# Designing a nanobody against mL53, one mutation at a time

The target is mL53, a protein of the large subunit of the mitochondrial ribosome, here from a sea cucumber of the order Aspidochirotida. The sequence used may be one domain of it. All structures and binding outcomes below come from computation; none has been measured in the laboratory.

Target, mL53: MAKRAFEQVSLQFVKQIRLQFCPWEKSAKETRSFFSIIATNKVRETNPNCKFKTEVKHDGSTPQVLIEFDDGKKLLFKSEHLMCKEMVQKFTAIQQQKVAGAVNGGP

The binder is a nanobody, a single antibody domain that reaches its target mainly through three loops, CDR1, CDR2 and CDR3. Residues are numbered sequentially along each chain as shown, not by an antibody scheme.

Starting nanobody: QVQLVESGGGLVQAGGSLRLSCAASGSDGNPFFMGWYRQAPGKQRELVAAIYMDNPPVYADSVKGRFTLSRDNAKNTVYLQMNSLKPEDTAVYYCNVEDGREYWGQGTQVTVSS

A model of the two together, with the target as the first chain:
């Protein structure tokens, strides 16, 4: 059954995802939403080896999500002004590029 | 679908204690966020205490040392133990869960009389 683009989240080729946020800042809301989507059991099942790390700040820090792929490349969301939908779409596009590269590059 | 059932509110004297509970049914594991917000009359809703994944609980400065948040992972239930209650703790307390989506409880009134 086909999924909508932002509902088809996969962690294949993702080594680690690190969230840093201050829970008392409103600017962290969309970042929490993004992380809550990628941390669901359904999404985690796409790559059980992907590590999730959360650092809760108490100092008013703006939110960040750092995503490290198996090939060593990193995606950093400085997410204070990003919508959850935007982050899902950007992450998925990059992740799908890794999938396409793996098929073309052979095992 | 996650469904939230809150209980434990009521009227107490200042210095008293209450224990709130929130059971999240329909979750298939360890939700990203489980916690409590409160809203006093004429004020905006504020975060009181929460657990984010496996981190220790976090607390608003106004409740540190008086409130304790705990979780029963087997039941997907969080408990807010509220000790040394003050009149300024009077509010409607809402359970909040994020697990791919955001879910809110119906709210439970806590009233602390002087």
């Amino acid at each position: 059954m086909a999924k909508r683009a932002f509902e088809q989240v996969s962690l294949q080729f993702v080594k680690q995802i690190r969230l840093q946020f201050c829970p008392w800042e409103k600017s962290a809301k969309e970042t929490r939403s993004f992380f809550s989507i990628i941390a669901t059991n359904k999404v985690r099942e796409t790559n059980p080896n992907c590590k999730f790390k959360t650092e809760v700040k108490h100092d008013g820090s703006t939110p960040q999500v750092l995503i490290e792929f198996d090939d060593g490349k990193k995606l950093l969301f400085k997410s204070e002004h990003l919508m959850c939908k935007e982050m899902v779409q950007k992450f998925t596009a990059i992740q799908q590029q890794k999938v396409a590269g793996a098929v073309n590059g052979g095992p | 679908q996650v469904q939230l059932v809150e209980s434990g509110g009521g009227l107490v004297q200042a210095g008293g204690s209450l224990r709130l509970s929130c059971a999240a049914s329909g979750s298939d594991g360890n939700p990203f966020f489980m916690g409590w917000y409160r809203q006093a009359p004429g004020k905006q809703r504020e975060l009181v205490a929460a657990i984010y994944m496996d981190n220790p609980p976090v607390y608003a400065d106004s409740v540190k040392g008086r409130f304790t948040l705990s979780r029963d992972n087997a039941k997907n239930t969080v408990y807010l133990q509220m000790n040394s209650l003050k009149p300024e703790d009077t509010a409607v307390y809402y359970c909040n869960v994020e697990d791919g989506r955001e879910y809110w409880g119906q709210g439970t009134q806590v009233t602390v009389s002087s």

## The site on mL53

The target's site joins two surfaces. One is helical and mixes greasy residues (F6, F35, I37, A39) with basic ones (K29, R32, R44) and small polar ones (S33, S36). The other is built from strands and loops, where F21, P23, W24, F52 and V56 make a mostly hydrophobic patch, with T54 and H58 adding polar groups.

In the starting model, the nanobody's CDR2 lies over the strand side, with Y52 against F21, P23 and V56 of the target. CDR1 and CDR3 face the helices. There F32 meets L19, R32, F35 and S36, E98 forms a salt bridge with R32, and the backbone of G100 hydrogen-bonds to S36. This design is the first baseline. Each mutation is tried on the current baseline and is kept only if the new design ranks higher.

## CDR2 over the strand patch

The first design carries Y52F, which removes only the hydroxyl from a central CDR2 ring. It ranks level with the baseline, which stays in place. Tyrosine rests against the target's F21, P23 and V56, and phenylalanine rests against the same three. The hydroxyl makes no listed contact, so the ring probably does most of the work here.

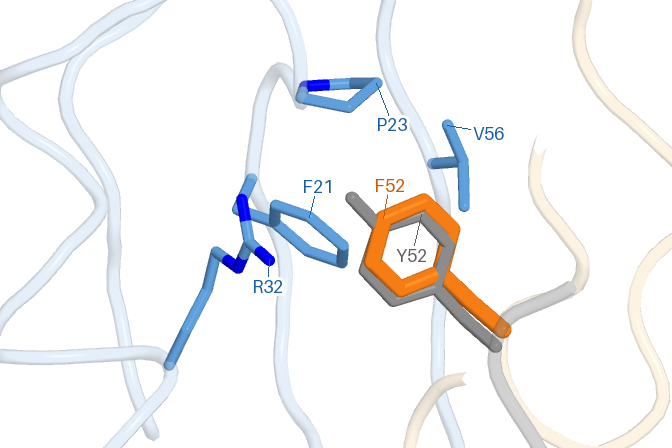
Y52F in close-up, with the old side chain in gray, the new one in orange and target residues F21, P23, R32 and V56 in blue. The close-ups each come from a single predicted structure, whose polar contacts are dashed; a bond that most other predictions lack is treated as absent in the text.

Next comes V58W, near the end of CDR2. This design ranks worse, and the baseline is kept. V58 sits among the target's W24, V56 and H58, while the larger tryptophan keeps only W24. The backbone hydrogen bonds from D28 to N41 and from G100 to S36 are lost as well, though F33 picks up a contact with R32. A plausible reading is that the indole is too bulky for this spot.

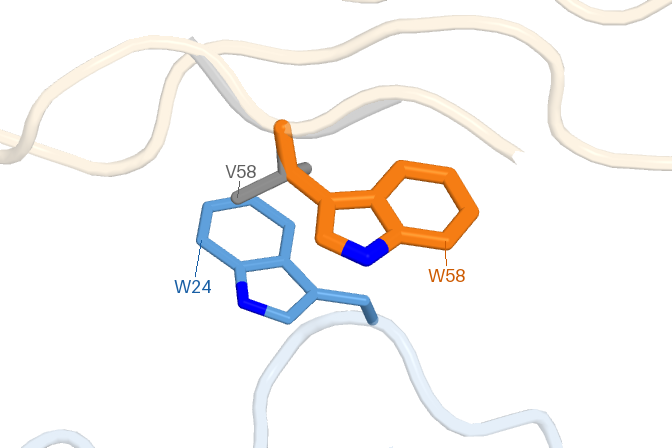
V58W beside target residue W24, with the old binder laid onto the new pose.

## CDR3 beside S36

G100A adds a single methyl group in the middle of CDR3. The mutation is predicted to diminish binding, so G100 stays. In the baseline, the glycine's backbone hydrogen-bonds to S36 of the target, partly backbone to backbone. With alanine those bonds are gone, leaving only faint contact with F6, S36, I37 and T40. The methyl is perhaps too small to repay the lost polar contacts.

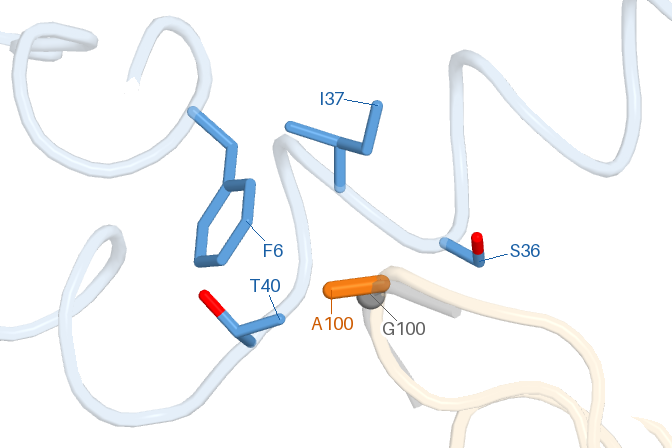
G100A with target residues F6, S36, I37 and T40.

## Along CDR2: positions 59, 55 and 52

Y59G strips a whole aromatic side chain from the far end of CDR2. The ranking hardly moves, and the baseline does not change. Y59 only grazes the target's W24, and so does the glycine that replaces it. With so little contact to lose, this position probably contributes little to the modelled interface.

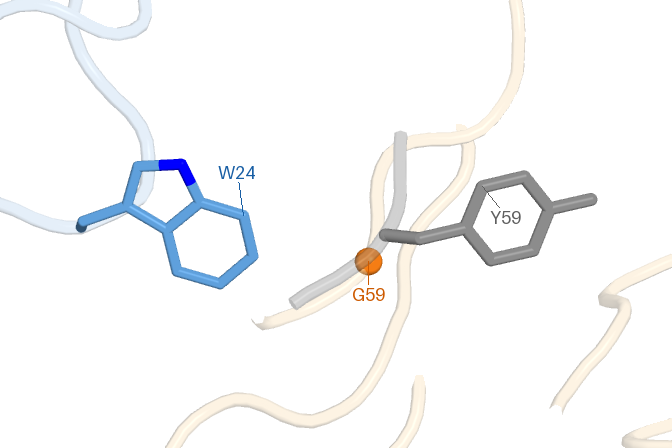
Y59G near target residue W24.

N55Q lengthens a CDR2 amide by one carbon. The result is a poorer predicted binder, and N55 is retained. Asparagine has only light contact with the target's T54 and V56, whereas glutamine settles more firmly against V56. The contacts therefore do not explain the drop; a longer, more flexible side chain may carry a cost that they don't show.

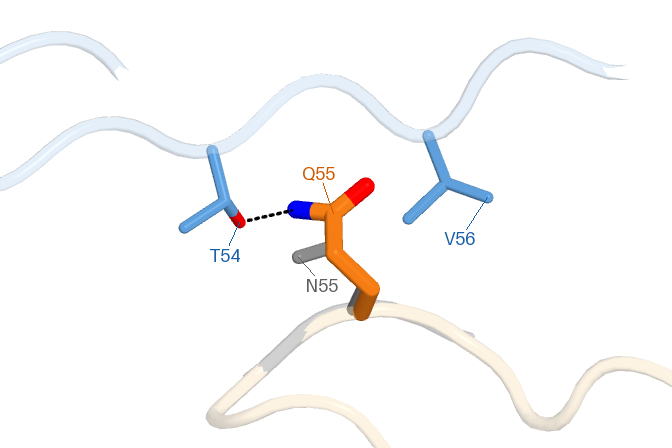
N55Q with target residues T54 and V56.

Y52E puts an acid where the central CDR2 ring was. This design ranks far worse, and the baseline stands. Glutamate still touches F21 and gains a hydrogen bond to T54, but contact with P23 and V56 disappears. New contacts from F33 to R32 and from the L47 backbone to W24 do not rescue it. A charged group is likely a poor match for this hydrophobic patch.

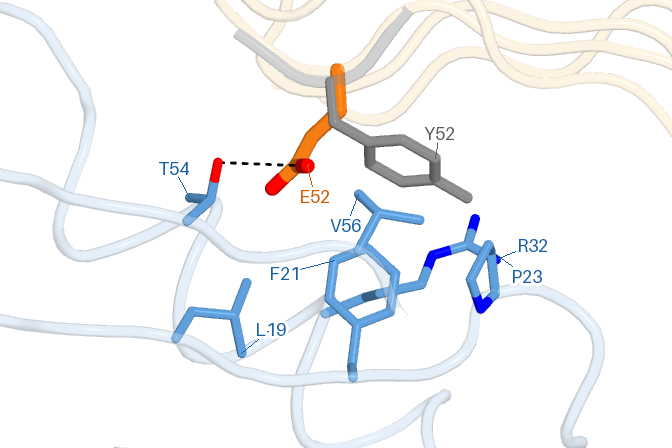
Y52E with target residues L19, F21, P23, R32, T54 and V56.

Y52R tests the opposite charge at the same position. It too is predicted to weaken binding by a large margin, leaving the baseline as it was. The modelling does not settle on a reliable placement for this design, so its contacts cannot be compared with tyrosine's hold on F21, P23 and V56. Besides being charged and non-aromatic, arginine would sit close to the target's own R32, which may add repulsion.

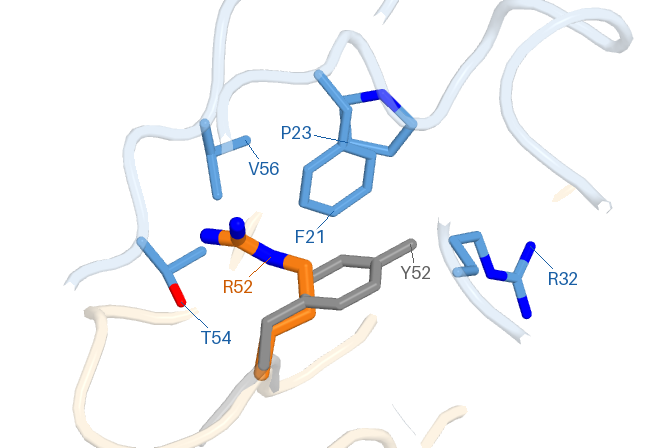
Y52R, with the variant laid onto the earlier design's pose, and target residues F21, P23, R32, T54 and V56.

N55E swaps the CDR2 amide for an acid of similar shape but greater length. It ranks lower, and N55 remains. The glutamate does form a hydrogen bond to T54, where asparagine had only light contact, and F33 also reaches R32. Even so, the design loses ground. One possible cost is the negative charge, since the target has an acid of its own, E55, between T54 and V56.

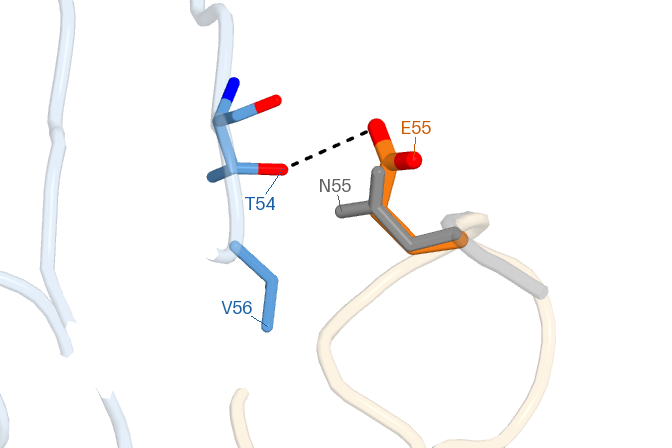
N55E with target residues T54 and V56.

N55Y places a large aromatic residue at this position. The outcome is a near tie, so the baseline is unchanged. Tyrosine lies against T54, E55 and V56 and hydrogen-bonds to the backbone of V56, far more contact than asparagine makes. F32, F33 and M53 also gain contacts, with A39, R32 and F52 respectively. Why all this brings no predicted gain is not clear from the contacts.

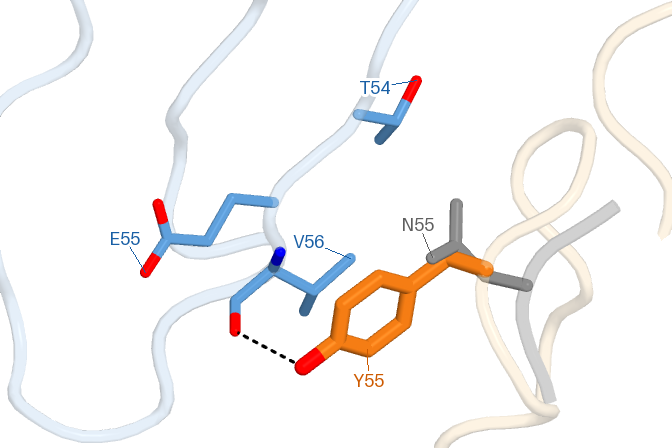
N55Y with target residues T54, E55 and V56.

## Position 100 in CDR3

G100I returns to the CDR3 glycine, this time with a large, branched hydrophobic side chain. This design ranks better and becomes the new baseline. The glycine's hydrogen bonds to S36 give way to a backbone hydrogen bond to S33, while the isoleucine side chain fits against F6 and I37 of the target. Elsewhere, F33 now meets R32, though D28 loses its bond to N41. The greasy contact with F6 and I37 probably outweighs what is given up, which alanine was too small to achieve.

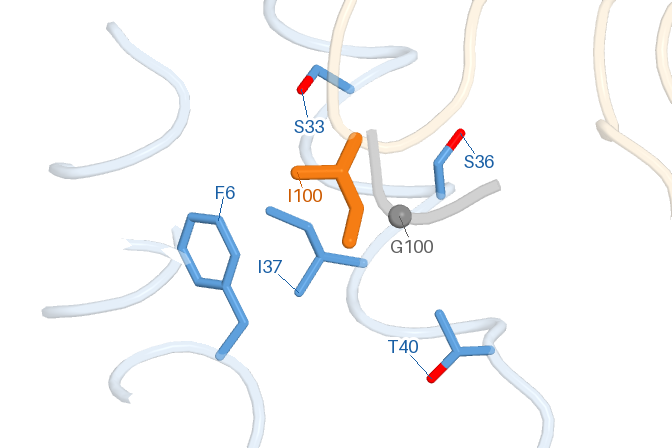
G100I with target residues F6, S33, S36, I37 and T40.

I100V trims one carbon from the new side chain. It ranks about even with the baseline, which keeps its isoleucine. Valine holds on to I37 but loses the contact with F6 and the backbone hydrogen bond to S33. Since the ranking barely responds, a branched hydrophobic residue of either size seems to serve here.

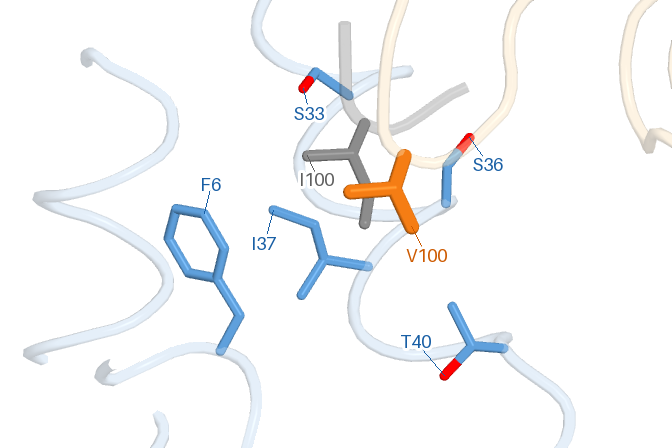
I100V with target residues F6, S33, S36, I37 and T40.

## The aromatic rings of CDR2 and CDR1

Y52L keeps position 52 hydrophobic but removes the ring. The design falls far below the baseline, which is retained. In the baseline, Y52 touches F21, P23, R32 and V56; with leucine, the model offers no dependable placement to compare. Leucine is neutral and greasy, so hydrophobicity alone does not seem to be enough. Among the residues tried here, only the aromatic ones hold their rank.

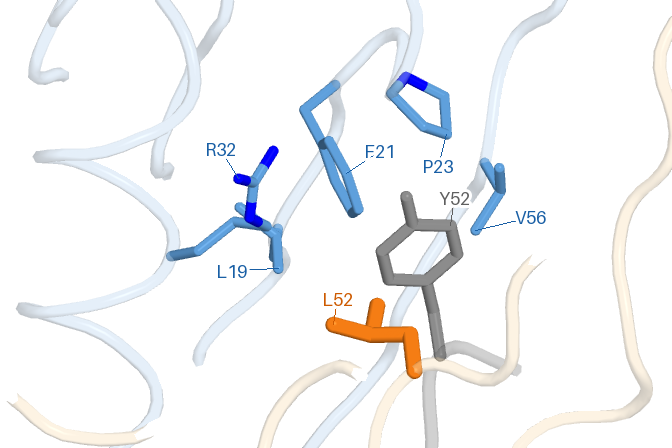
Y52L with target residues L19, F21, P23, R32 and V56.

F33L makes a similar exchange in CDR1, ring for branched chain. It is predicted to destabilize the complex badly, and F33 stays. The phenylalanine lies against the target's R32, but leucine finds no lasting contact there. L47 and V58 also lose their contacts with P23. An aromatic face can interact favorably with a positive charge in a way that leucine cannot, which may be part of the reason.

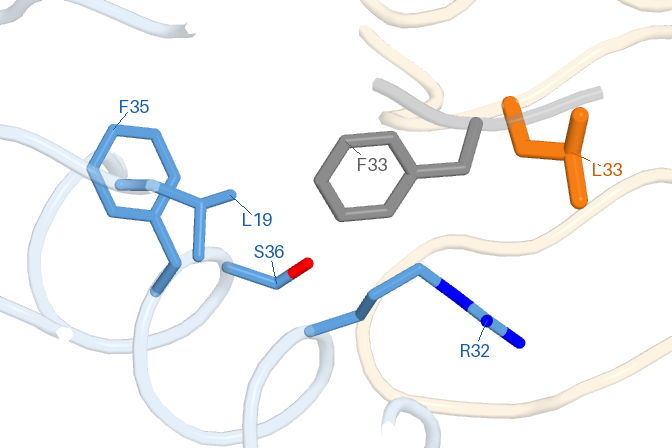
F33L with target residues L19, R32, F35 and S36.

F32I changes the neighboring CDR1 phenylalanine. Here the ranking is essentially flat, and the baseline carries on. F32 rests on S36 and A39, while isoleucine turns to F35 instead. The helix surface is greasy enough around this point that a different hydrophobic side chain probably finds an equivalent place, so the ring does not look essential at position 32.

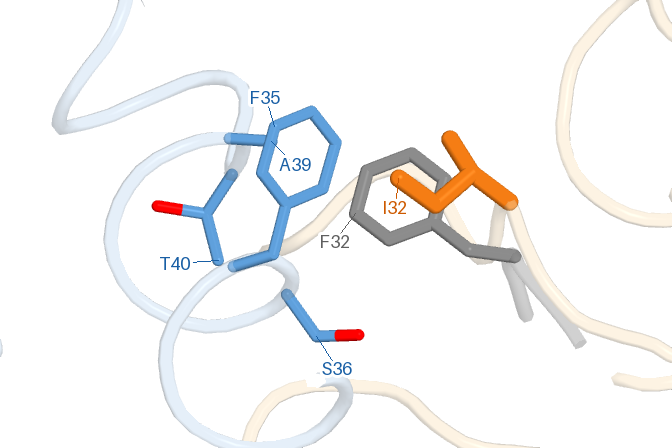
F32I with target residues F35, S36, A39 and T40.

F33M offers position 33 a long, flexible hydrophobic chain. This design ranks worse, and the baseline survives. Like leucine, methionine fails to hold R32. There are some gains nearby, including a hydrogen bond from N30 to N41 and contacts from F32 to L19 and F21, but F32, M53 and V58 each lose a contact too. The result again fits a preference for an aromatic ring beside R32.

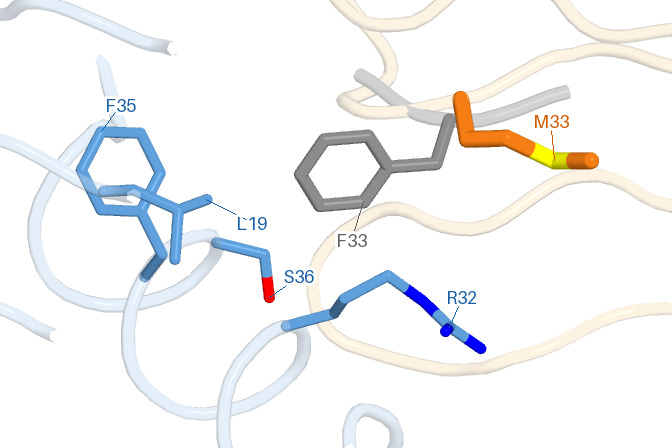
F33M with target residues L19, R32, F35 and S36.

## The acid of CDR3

E98D shortens the CDR3 acid by one carbon while keeping its charge. The drop in rank is large, and E98 is kept. Glutamate forms salt bridges with both K29 and R32 of the target; aspartate keeps R32 but loses K29. Contacts made by F32, Y52 and M53 are lost as well, although D28 and N30 gain hydrogen bonds to N41. The shorter acid may simply not reach both basic residues.

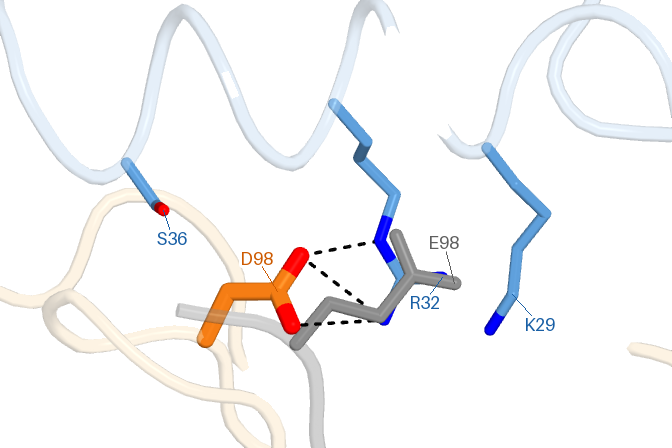
E98D with target residues K29, R32 and S36.

E98P removes the charge altogether. It is a poorer predicted binder, and the baseline remains. Proline still touches R32, and its backbone hydrogen-bonds to S36, but both salt bridges are gone. Losing the charge pairing with K29 and R32 is the likeliest cost. The contacts do not explain why this loss is milder than the one from aspartate, which keeps a salt bridge.

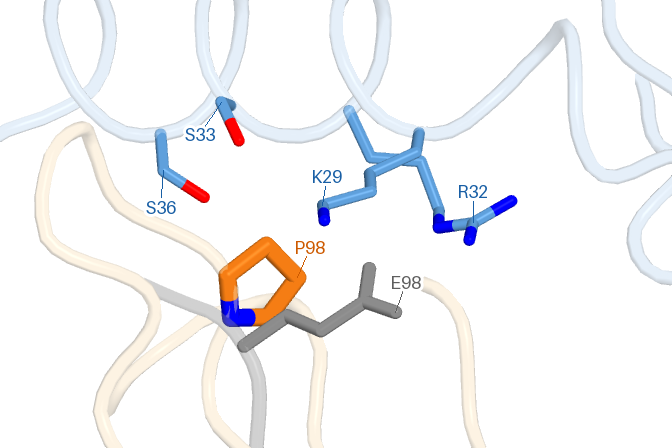
E98P with target residues K29, R32, S33 and S36.

## Positions 55 and 99

N55E is tried again, now with I100 in the background. It ranks below the baseline once more, and N55 holds its place. In this baseline, N55 hydrogen-bonds to T54 and rests on V56; glutamate keeps V56 but loses the hydrogen bond. In the earlier background the acid did bond to T54 and still ranked lower, so that bond cannot be the whole story. An unfavorable charge near the target's E55 remains possible.

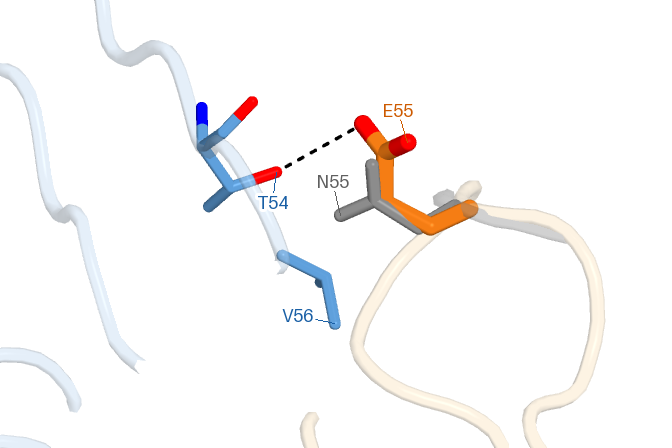
N55E, in the design carrying I100, with target residues T54 and V56.

D99Y replaces a CDR3 acid with a large aromatic residue. The mutation is predicted to boost binding, and the design becomes the new baseline. D99 has only slight contact with S33 and S36, whereas tyrosine rests against T40 of the target. In addition, F33 now touches F35, and the backbone of I100 hydrogen-bonds to S36. The larger surface of tyrosine is a likely contributor, but the loss of a negative charge could also matter, and this one swap cannot separate the two.

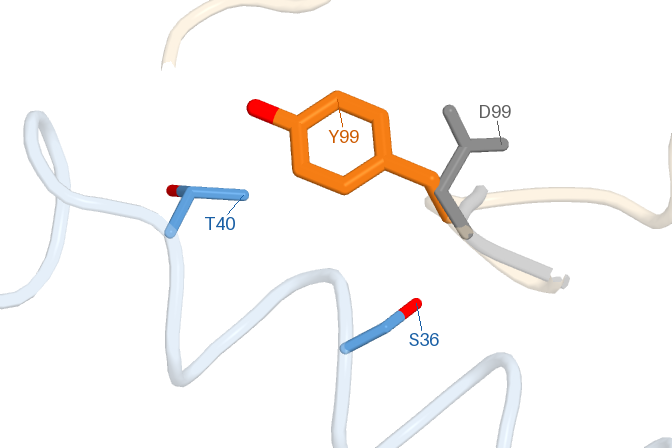
D99Y with target residues S36 and T40.

## The final design

The best design overall carries G100I + D99Y, and it ranks far better than the starting nanobody. Its modelled interface is a confident one. CDR2 covers the strand patch through Y52, M53, N55 and V58, with L47 of the framework against P23 and W24. F32 and F33 of CDR1 lie on the helix. In CDR3, E98 pairs with R32, E102 pairs with K29, Y99 meets T40, and I100 sits against F6 and I37.

Final nanobody: QVQLVESGGGLVQAGGSLRLSCAASGSDGNPFFMGWYRQAPGKQRELVAAIYMDNPPVYADSVKGRFTLSRDNAKNTVYLQMNSLKPEDTAVYYCNVEYIREYWGQGTQVTVSS

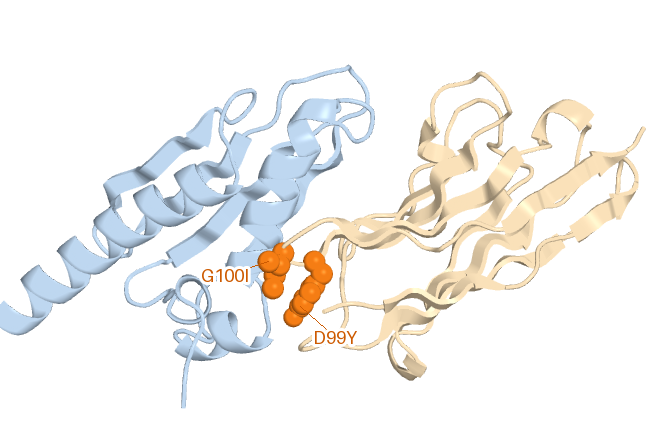
The whole final complex, with the target in pale blue, the binder in pale orange, and the side chains that differ from the start as orange spheres.

## What this target wants from a binder

The predictions favor a binder that matches each part of this mixed surface with its own chemistry. Over the strand patch of F21, P23 and V56, position 52 calls for an aromatic ring. Tyrosine and phenylalanine rank alike, while glutamate, arginine and leucine all fall far behind. Position 33 shows a similar need beside R32, where phenylalanine outranks both leucine and methionine. Position 32 is more forgiving, since isoleucine does as well as phenylalanine.

The basic residues K29 and R32 favor an acid at position 98, and its length appears to matter: glutamate outranks both aspartate and proline. At position 100, a branched hydrophobic side chain suits the ground near F6 and I37. Isoleucine outranks glycine, valine matches isoleucine, and alanine falls short of glycine. Tyrosine is favored over aspartate at position 99, though with one substitution tried, it is uncertain whether size, aromaticity or the loss of charge is responsible.

The edge of CDR2 rewards restraint. At position 55, asparagine ranks above glutamine and glutamate and level with tyrosine, so extra contact there is no promise of a gain. Valine is preferred to tryptophan at position 58, and position 59 seems free to vary, at least as far as glycine. The main things to avoid are charged or non-aromatic residues at position 52, loss of the ring at position 33, a shortened or missing acid at position 98, and an acid at position 55.